Fitting a helical minibinder to a DUF551 protein

The binding site on this Acinetobacter DUF551 domain-containing protein mixes hydrophobic side chains with charged ones across helices, strands and a proline-rich loop. A binder must cover the oily surfaces while leaving polar groups with a partner or access to water. All structures and binding outcomes described here are computed, and none has been measured.

Target sequence: MSEWISVKDQLPDDGEKVLVFILDTIACAEKDKVFGFIDVLTGEALRSDLITHWRPQVEPPKPKNLIDSFIADGGFDKAINEVK

Starting 94-residue minibinder: NLKKEMKRMKRLIKRTEKMYDKMSKEDKKEFNRLKKMFKKIEKAYKDVIKKVKKNPHHHKKMKKLAKKLEIVAALLMMILQQMQQMFLYNWANQ

Predicted structure:
Amino acid sequence: MSEWISVKDQLPDDGEKVLVFILDTIACAEKDKVFGFIDVLTGEALRSDLITHWRPQVEPPKPKNLIDSFIADGGFDKAINEVK
Amino acid sequence: NLKKEMKRMKRLIKRTEKMYDKMSKEDKKEFNRLKKMFKKIEKAYKDVIKKVKKNPHHHKKMKKLAKKLEIVAALLMMILQQMQQMFLYNWANQ
């Protein structure tokens, strides 16, 4: 079965990189001694009363670069010049 | 909220800089490119806001400035998505 752990059974060690299950979705977090679970993208403390489970983080696949052609074609520079 | 999204980008830049030395050469190059793009977006944003403050009641000019803010927002969302993906990939490897 999955590696999801109920927060009622166990909490991760402080400093651990985890995925949390919060309001039927998943967030990337770091465990903090003072603030509980900190959302790694926003830096904000997640509401601990809304988190039911956690698991050790998993490595995401290497991201695709979706902007290379836009930049190479001059799209970014054109858009910036339109704002001037 | 465009100002809030700019703060999110700044935070991601700071967090990614802490990992910079461990990042691949390819990721370092992309990170530096995204930082340069963000600086241009930030300047463009500030220039538009300055014009908004100078022309508070000019309806036609305000409409044009709103369109410019839409372009700024689209550019910011584009690089923010790329920075978030790079950050999460490298964060997971620490």
């Amino acid at each position: 079965m999955s590696e999801w752990i109920s927060v009622k059974d166990q909490l991760p060690d402080d400093g651990e990189k985890v995925l949390v299950f919060i309001l039927d979705t998943i967030a990337c977090a770091e465990k903090d001694k003072v603030f509980g679970f900190i959302d790694v993208l926003t830096g904000e403390a997640l509401r601990s009363d809304l988190i039911t489970h956690w698991r050790p983080q998993v490595e995401p696949p290497k991201p695709k670069n979706l902007i290379d052609s836009f930049i190479a074609d001059g799209g970014f520079d054109k858009a910036i010049n339109e704002v001037k | 909220n465009l100002k809030k999204e700019m703060k999110r980008m700044k935070r991601l830049i700071k967090r990614t800089e802490k990992m910079y030395d461990k990042m691949s050469k390819e990721d370092k190059k992309e990170f530096n490119r995204l930082k340069k793009m963000f600086k241009k977006i930030e300047k463009a944003y500030k220039d538009v806001i300055k014009k908004v403050k100078k022309n508070p009641h000019h309806h036609k000019k305000m409409k044009k400035l709103a369109k410019k803010l839409e372009i700024v927002a689209a550019l910011l969302m584009m690089i923010l998505q790329q920075m978030q993906q790079m950050f999460l990939y490298n964060w997971a490897n620490q």

Each candidate adds mutations to the current lead, initially the starting design. Mutated residues always belong to the binder, and the residues they contact belong to the target.

Candidate 1 carries R8L, K40E and I71M. Binder R8 grazes target T42, K40 touches F76 and pairs with D77, and I71 rests against A79 and V83. The set is predicted to be tolerated, with no clear gain, so the lead stays. L8 reaches target L41 and M71 adds E82, perhaps offsetting the salt bridge lost at position 40.

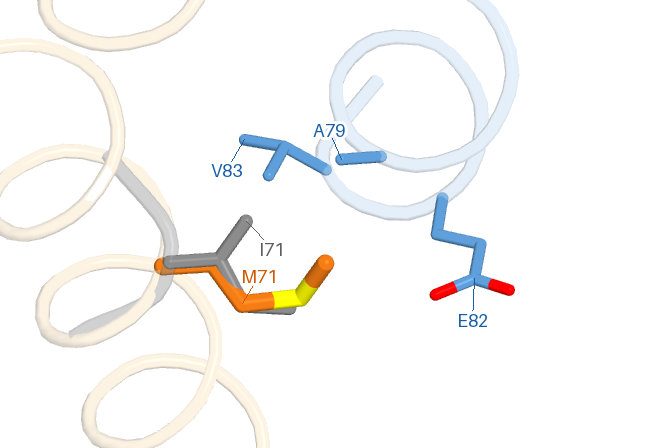
I71M beside target A79, E82 and V83, with the old side chain gray, the new one orange and target residues blue. Here and below, any dashes link polar atoms that lie close in one sampled model; a bond that most other predictions lack is treated as absent in the text.

Candidate 2 combines R15I, F87T and Y89R. R15 pairs with target E30, F87 covers V40 and L41, and Y89 lies along P60 to P63. It ranks far lower. No reliable pose emerges, possibly because polar side chains replace two rings on largely nonpolar surfaces.

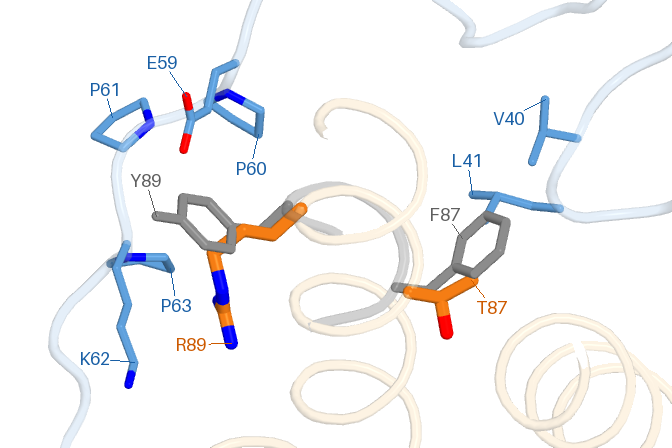
Y89R and F87T near target V40, L41 and E59 to P63.

Candidate 3 introduces R33K, I71A and Q85R. R33 pairs with target D68 and touches target I71, binder I71 meets A79 and V83, and Q85 meets P63. This is a poorer predicted binder. K33 retains the salt bridge and R85 gains a hydrogen bond to the target K64 backbone, but reduced packing at positions 33 and 71 may outweigh that.

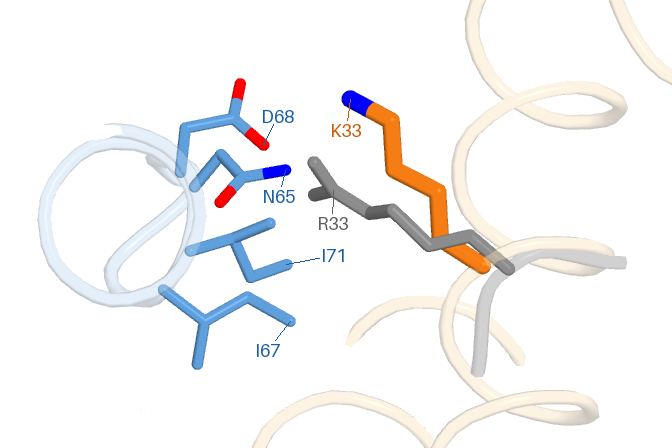
R33K beside target D68 and I71.

Candidate 4 makes E26F, L34Q and F87Y. E26 pairs with target K62, L34 brushes I67, and F87 covers V40 and L41. The combination is predicted to be damaging. Y87 keeps both neighbours, so likelier costs are the missing salt bridge and binder R11 losing its hold on target V40, T42 and G43.

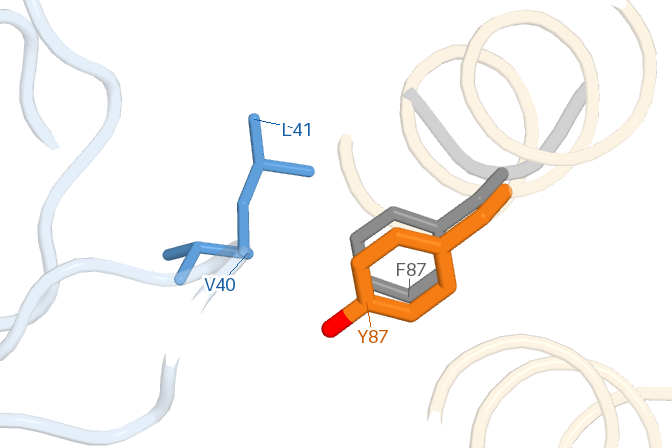
F87Y beside target V40 and L41.

Candidate 5 pairs E30L with Q84K. Binder E30 hydrogen-bonds to target N65 and sits near the like-charged D68, while Q84 touches L41. It ranks higher and becomes the current lead. L30 settles against target I67, K84 still touches L41, and binder Q82 gains a hydrogen bond to the K64 backbone. Exchanging charge repulsion for hydrophobic contact plausibly helps, although neither mutation is tested alone.

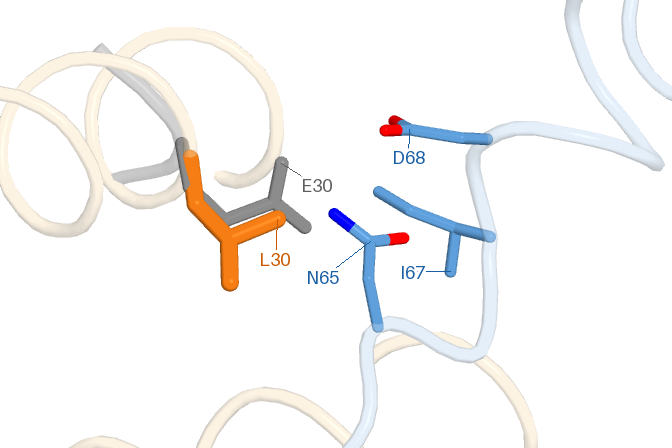
E30L among target N65, I67 and D68.

Candidate 6 carries K68Q, Y89L and A92K. K68 hydrogen-bonds to the backbone of target V83 and K84, Y89 spans E59 to P63, and A92 touches P60 and bonds to Q57 through its own backbone. The set is predicted to be severely damaging. Its placement is uncertain, perhaps because contacts at both ends of the site are disturbed together.

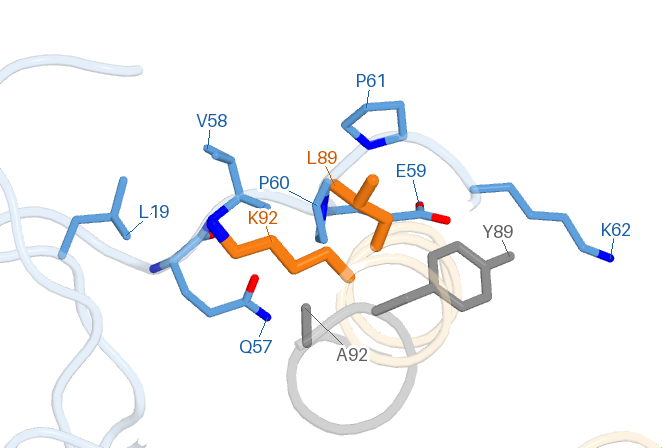
Y89L and A92K overlaid on the lead's pose, near target Q57 to K62.

Candidate 7 brings L30F, K68M and F87Y. L30 touches target I67, K68 bonds to V83 and K84, and F87 covers V40 and L41. It is a much poorer predicted binder, without a dependable pose. Methionine cannot supply lysine's hydrogen bonds, and phenylalanine may crowd position 30.

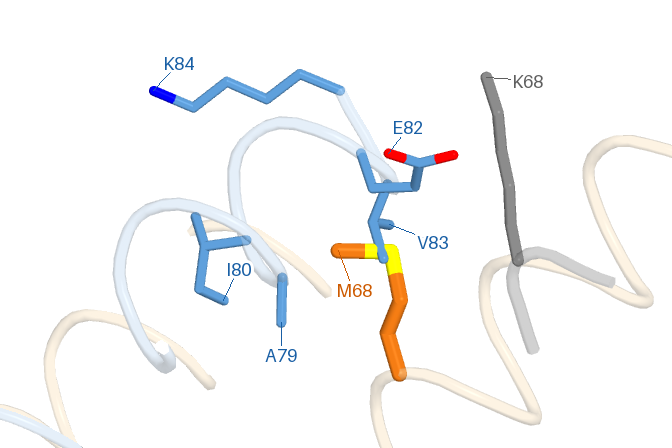
K68M overlaid on the lead's pose, near target E82, V83 and K84.

Candidate 8 tries K68A, Q81F and N93R. K68 holds the target's terminal backbone, Q81 touches L66, and N93 hydrogen-bonds to E59. It ranks far lower. No trustworthy contacts are available, and although losing lysine 68 is again a suspect, the two bulkier replacements could also contribute.

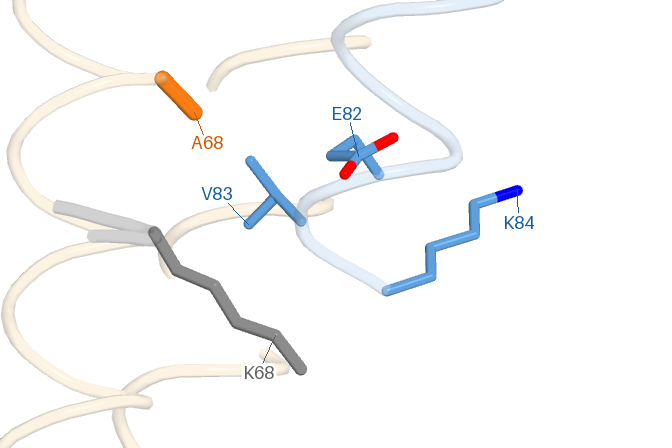
K68A overlaid on the lead's pose, beside target E82 to K84.

Candidate 9 alters the second helix with R33T, L34M and K40I. R33 pairs with target D68 and touches I67 and I71, L34 meets I67, and K40 meets F76. The trio is predicted to be advantageous and joins the current lead. I40 spans target F76 and I80, M34 keeps I67, and T33 makes only glancing contact. Broader hydrophobic coverage may outweigh the salt bridges lost to target D68 and E30.

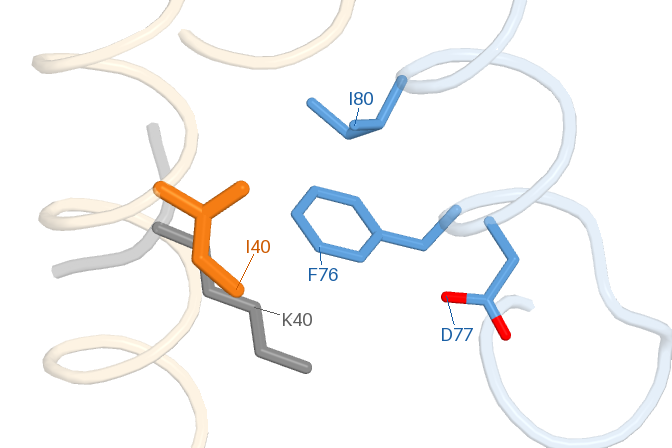
K40I beside target F76, D77 and I80.

Candidate 10 contains R11K, K63H and A92L. R11 touches target T42 and pairs with E44, K63 has no lasting partner, and A92 meets Q57 and P60. It ranks lower. K11 keeps only the salt bridge, while L92 touches both neighbours without its backbone hydrogen bond. Binder W91 loses packing against target C28 and Q57 and its bond to E30, suggesting that the adjacent leucine displaces it.

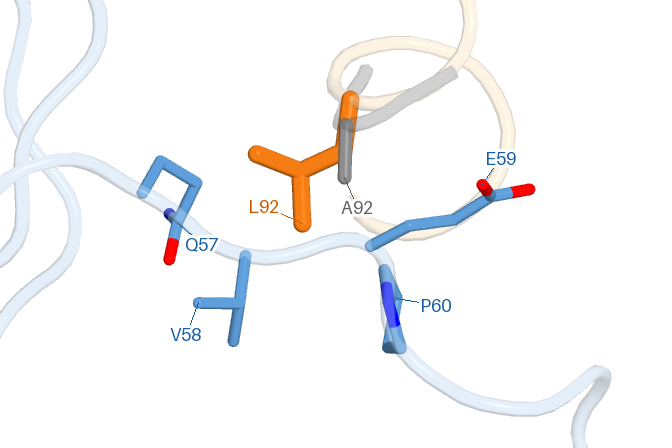
A92L beside target Q57 to P60.

Candidate 11 makes M37V, K84Y and Y89V. M37 sits among target I67, I71 and F76, binder K84 grazes L41, and Y89 follows the proline-rich loop. The result is a far poorer predicted binder. Its pose is unresolved, but short, branched valines probably reach less surface and suit helices less well.

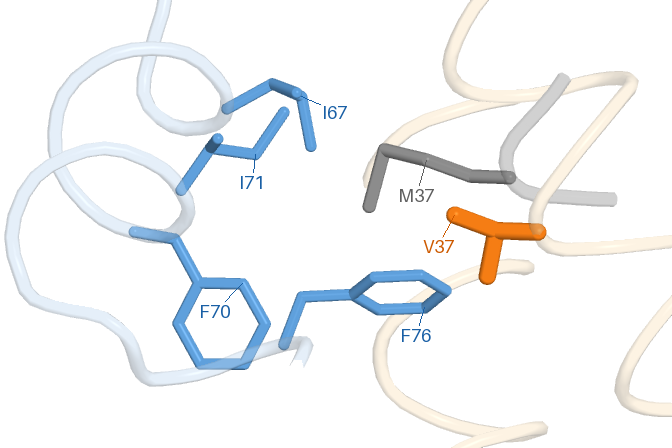
M37V overlaid on the lead's pose, among target I67, F70, I71 and F76.

Candidate 12 combines R15E, M34F and I40R. R15 bonds to the target V40 backbone and touches T42, M34 meets I67, and I40 covers F76 and I80. Together they are predicted to be highly damaging, leaving no reliable pose. Glutamate cannot donate arginine's hydrogen bond, and R40 may forfeit isoleucine's packing.

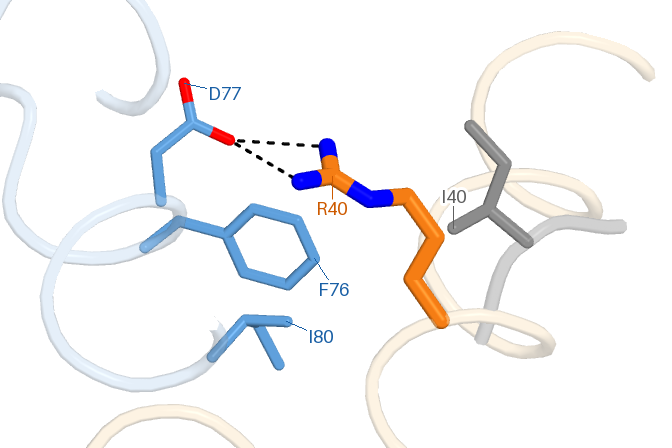
I40R near target F76, D77 and I80.

Candidate 13 introduces K68E, Y89L and W91N. K68 bonds to the target's terminus, Y89 lines P60 to P63, and W91 nestles among K17, C28, E30, V40 and Q57. It ranks far lower and cannot be placed with confidence. Shrinking both aromatics likely sacrifices extensive packing, and E68 may repel the terminal carboxylate.

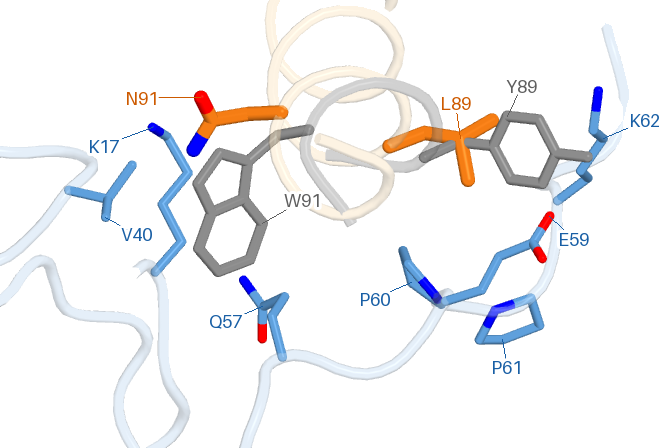
W91N and Y89L near target K17, V40, Q57 and E59 to K62.

Candidate 14 carries I40Q, Y89W and A92L. I40 covers target F76 and I80, Y89 lines P60 to P63, and A92 meets Q57 and P60. This is a much poorer predicted binder, with uncertain geometry. Two enlarged side chains may crowd the loop, while glutamine offers less hydrophobic surface.

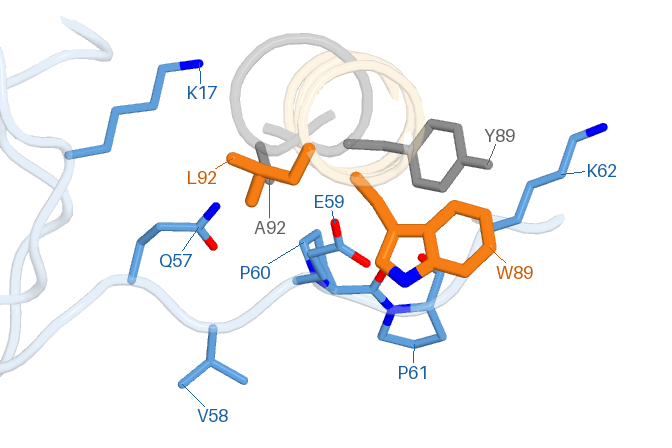
Y89W and A92L overlaid on the lead's pose, near target K17 and Q57 to K62.

Candidate 15 tries E26N, M37Y and L88V. E26 pairs with target K62, M37 touches I67, I71 and F76, and L88 meets C28 and L41. It ranks far lower. The salt bridge disappears, V88 loses C28, and both Y37 and binder M34 lose I67. New contacts around target N65 and L66 apparently cannot compensate.

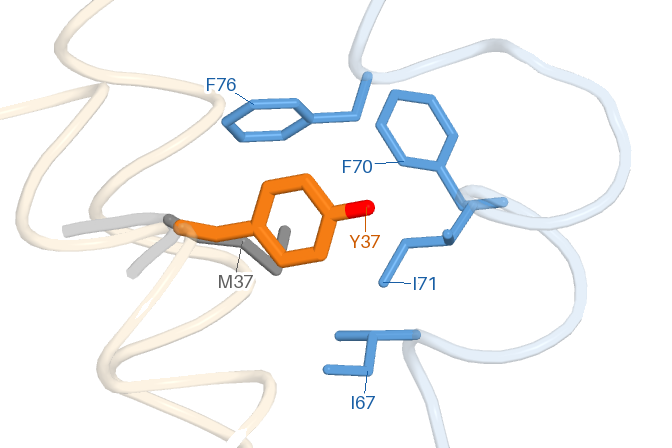
M37Y among target I67, F70, I71 and F76.

Candidate 16 brings R11T, A44L and F87L. R11 touches target T42 and pairs with E44, A44 scarcely reaches V83, and F87 covers V40 and L41. It is a better predicted binder and becomes the current lead. T11 keeps T42, L87 keeps L41, and L44 reaches I80 and V83. Filling space beside the target helix plausibly repays the lost contacts, though no mutation is isolated.

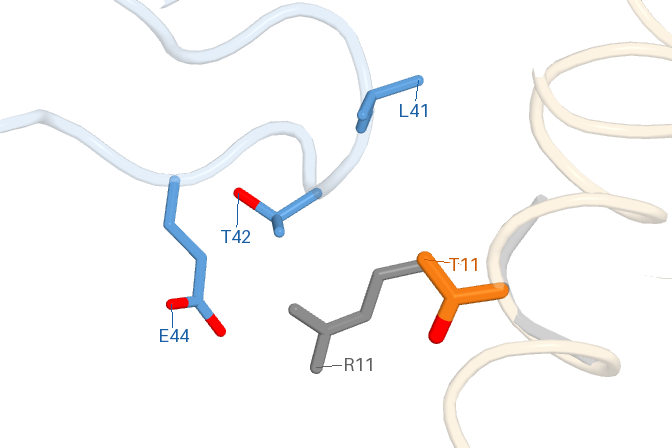
R11T near target L41, T42 and E44.

Candidate 16 is the best design overall and ranks far higher than the start, carrying R11T, E30L, R33T, L34M, K40I, A44L, Q84K and F87L.

Final sequence: NLKKEMKRMKTLIKRTEKMYDKMSKEDKKLFNTMKKMFKIIEKLYKDVIKKVKKNPHHHKKMKKLAKKLEIVAALLMMILQQMKQMLLYNWANQ

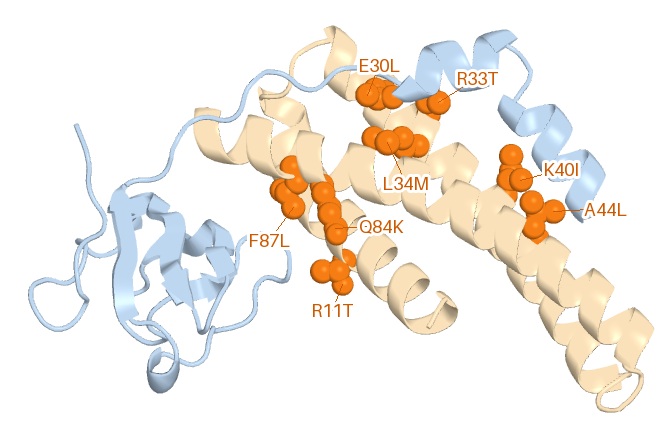
The final complex, with the target pale blue, the binder pale orange and side chains that differ from the start as orange spheres.

The predictions favor a continuous aliphatic face against target I67, F70, F76, I80 and V83. Binder L30, M34, M37, I40 and L44 supply it from the second helix, supported by I71, L75 and M78 from the third. Leucines at binder positions 87 and 88 cover target L41. Some salt bridges, including those from binder positions 11 and 33, appear expendable when packing grows elsewhere.

Around that face, the predictions favor keeping binder K68 as a hydrogen-bond donor to the target's terminal backbone, E26 as an acid near target K62, Y89 along the proline-rich loop, and W91 against the strands with a small alanine beside it at 92. They argue against an acid at binder position 30, aromatic rings at 30, 34 or 37, and shorter side chains at 71 or 88. Because every candidate changes several residues, each of these preferences remains an inference.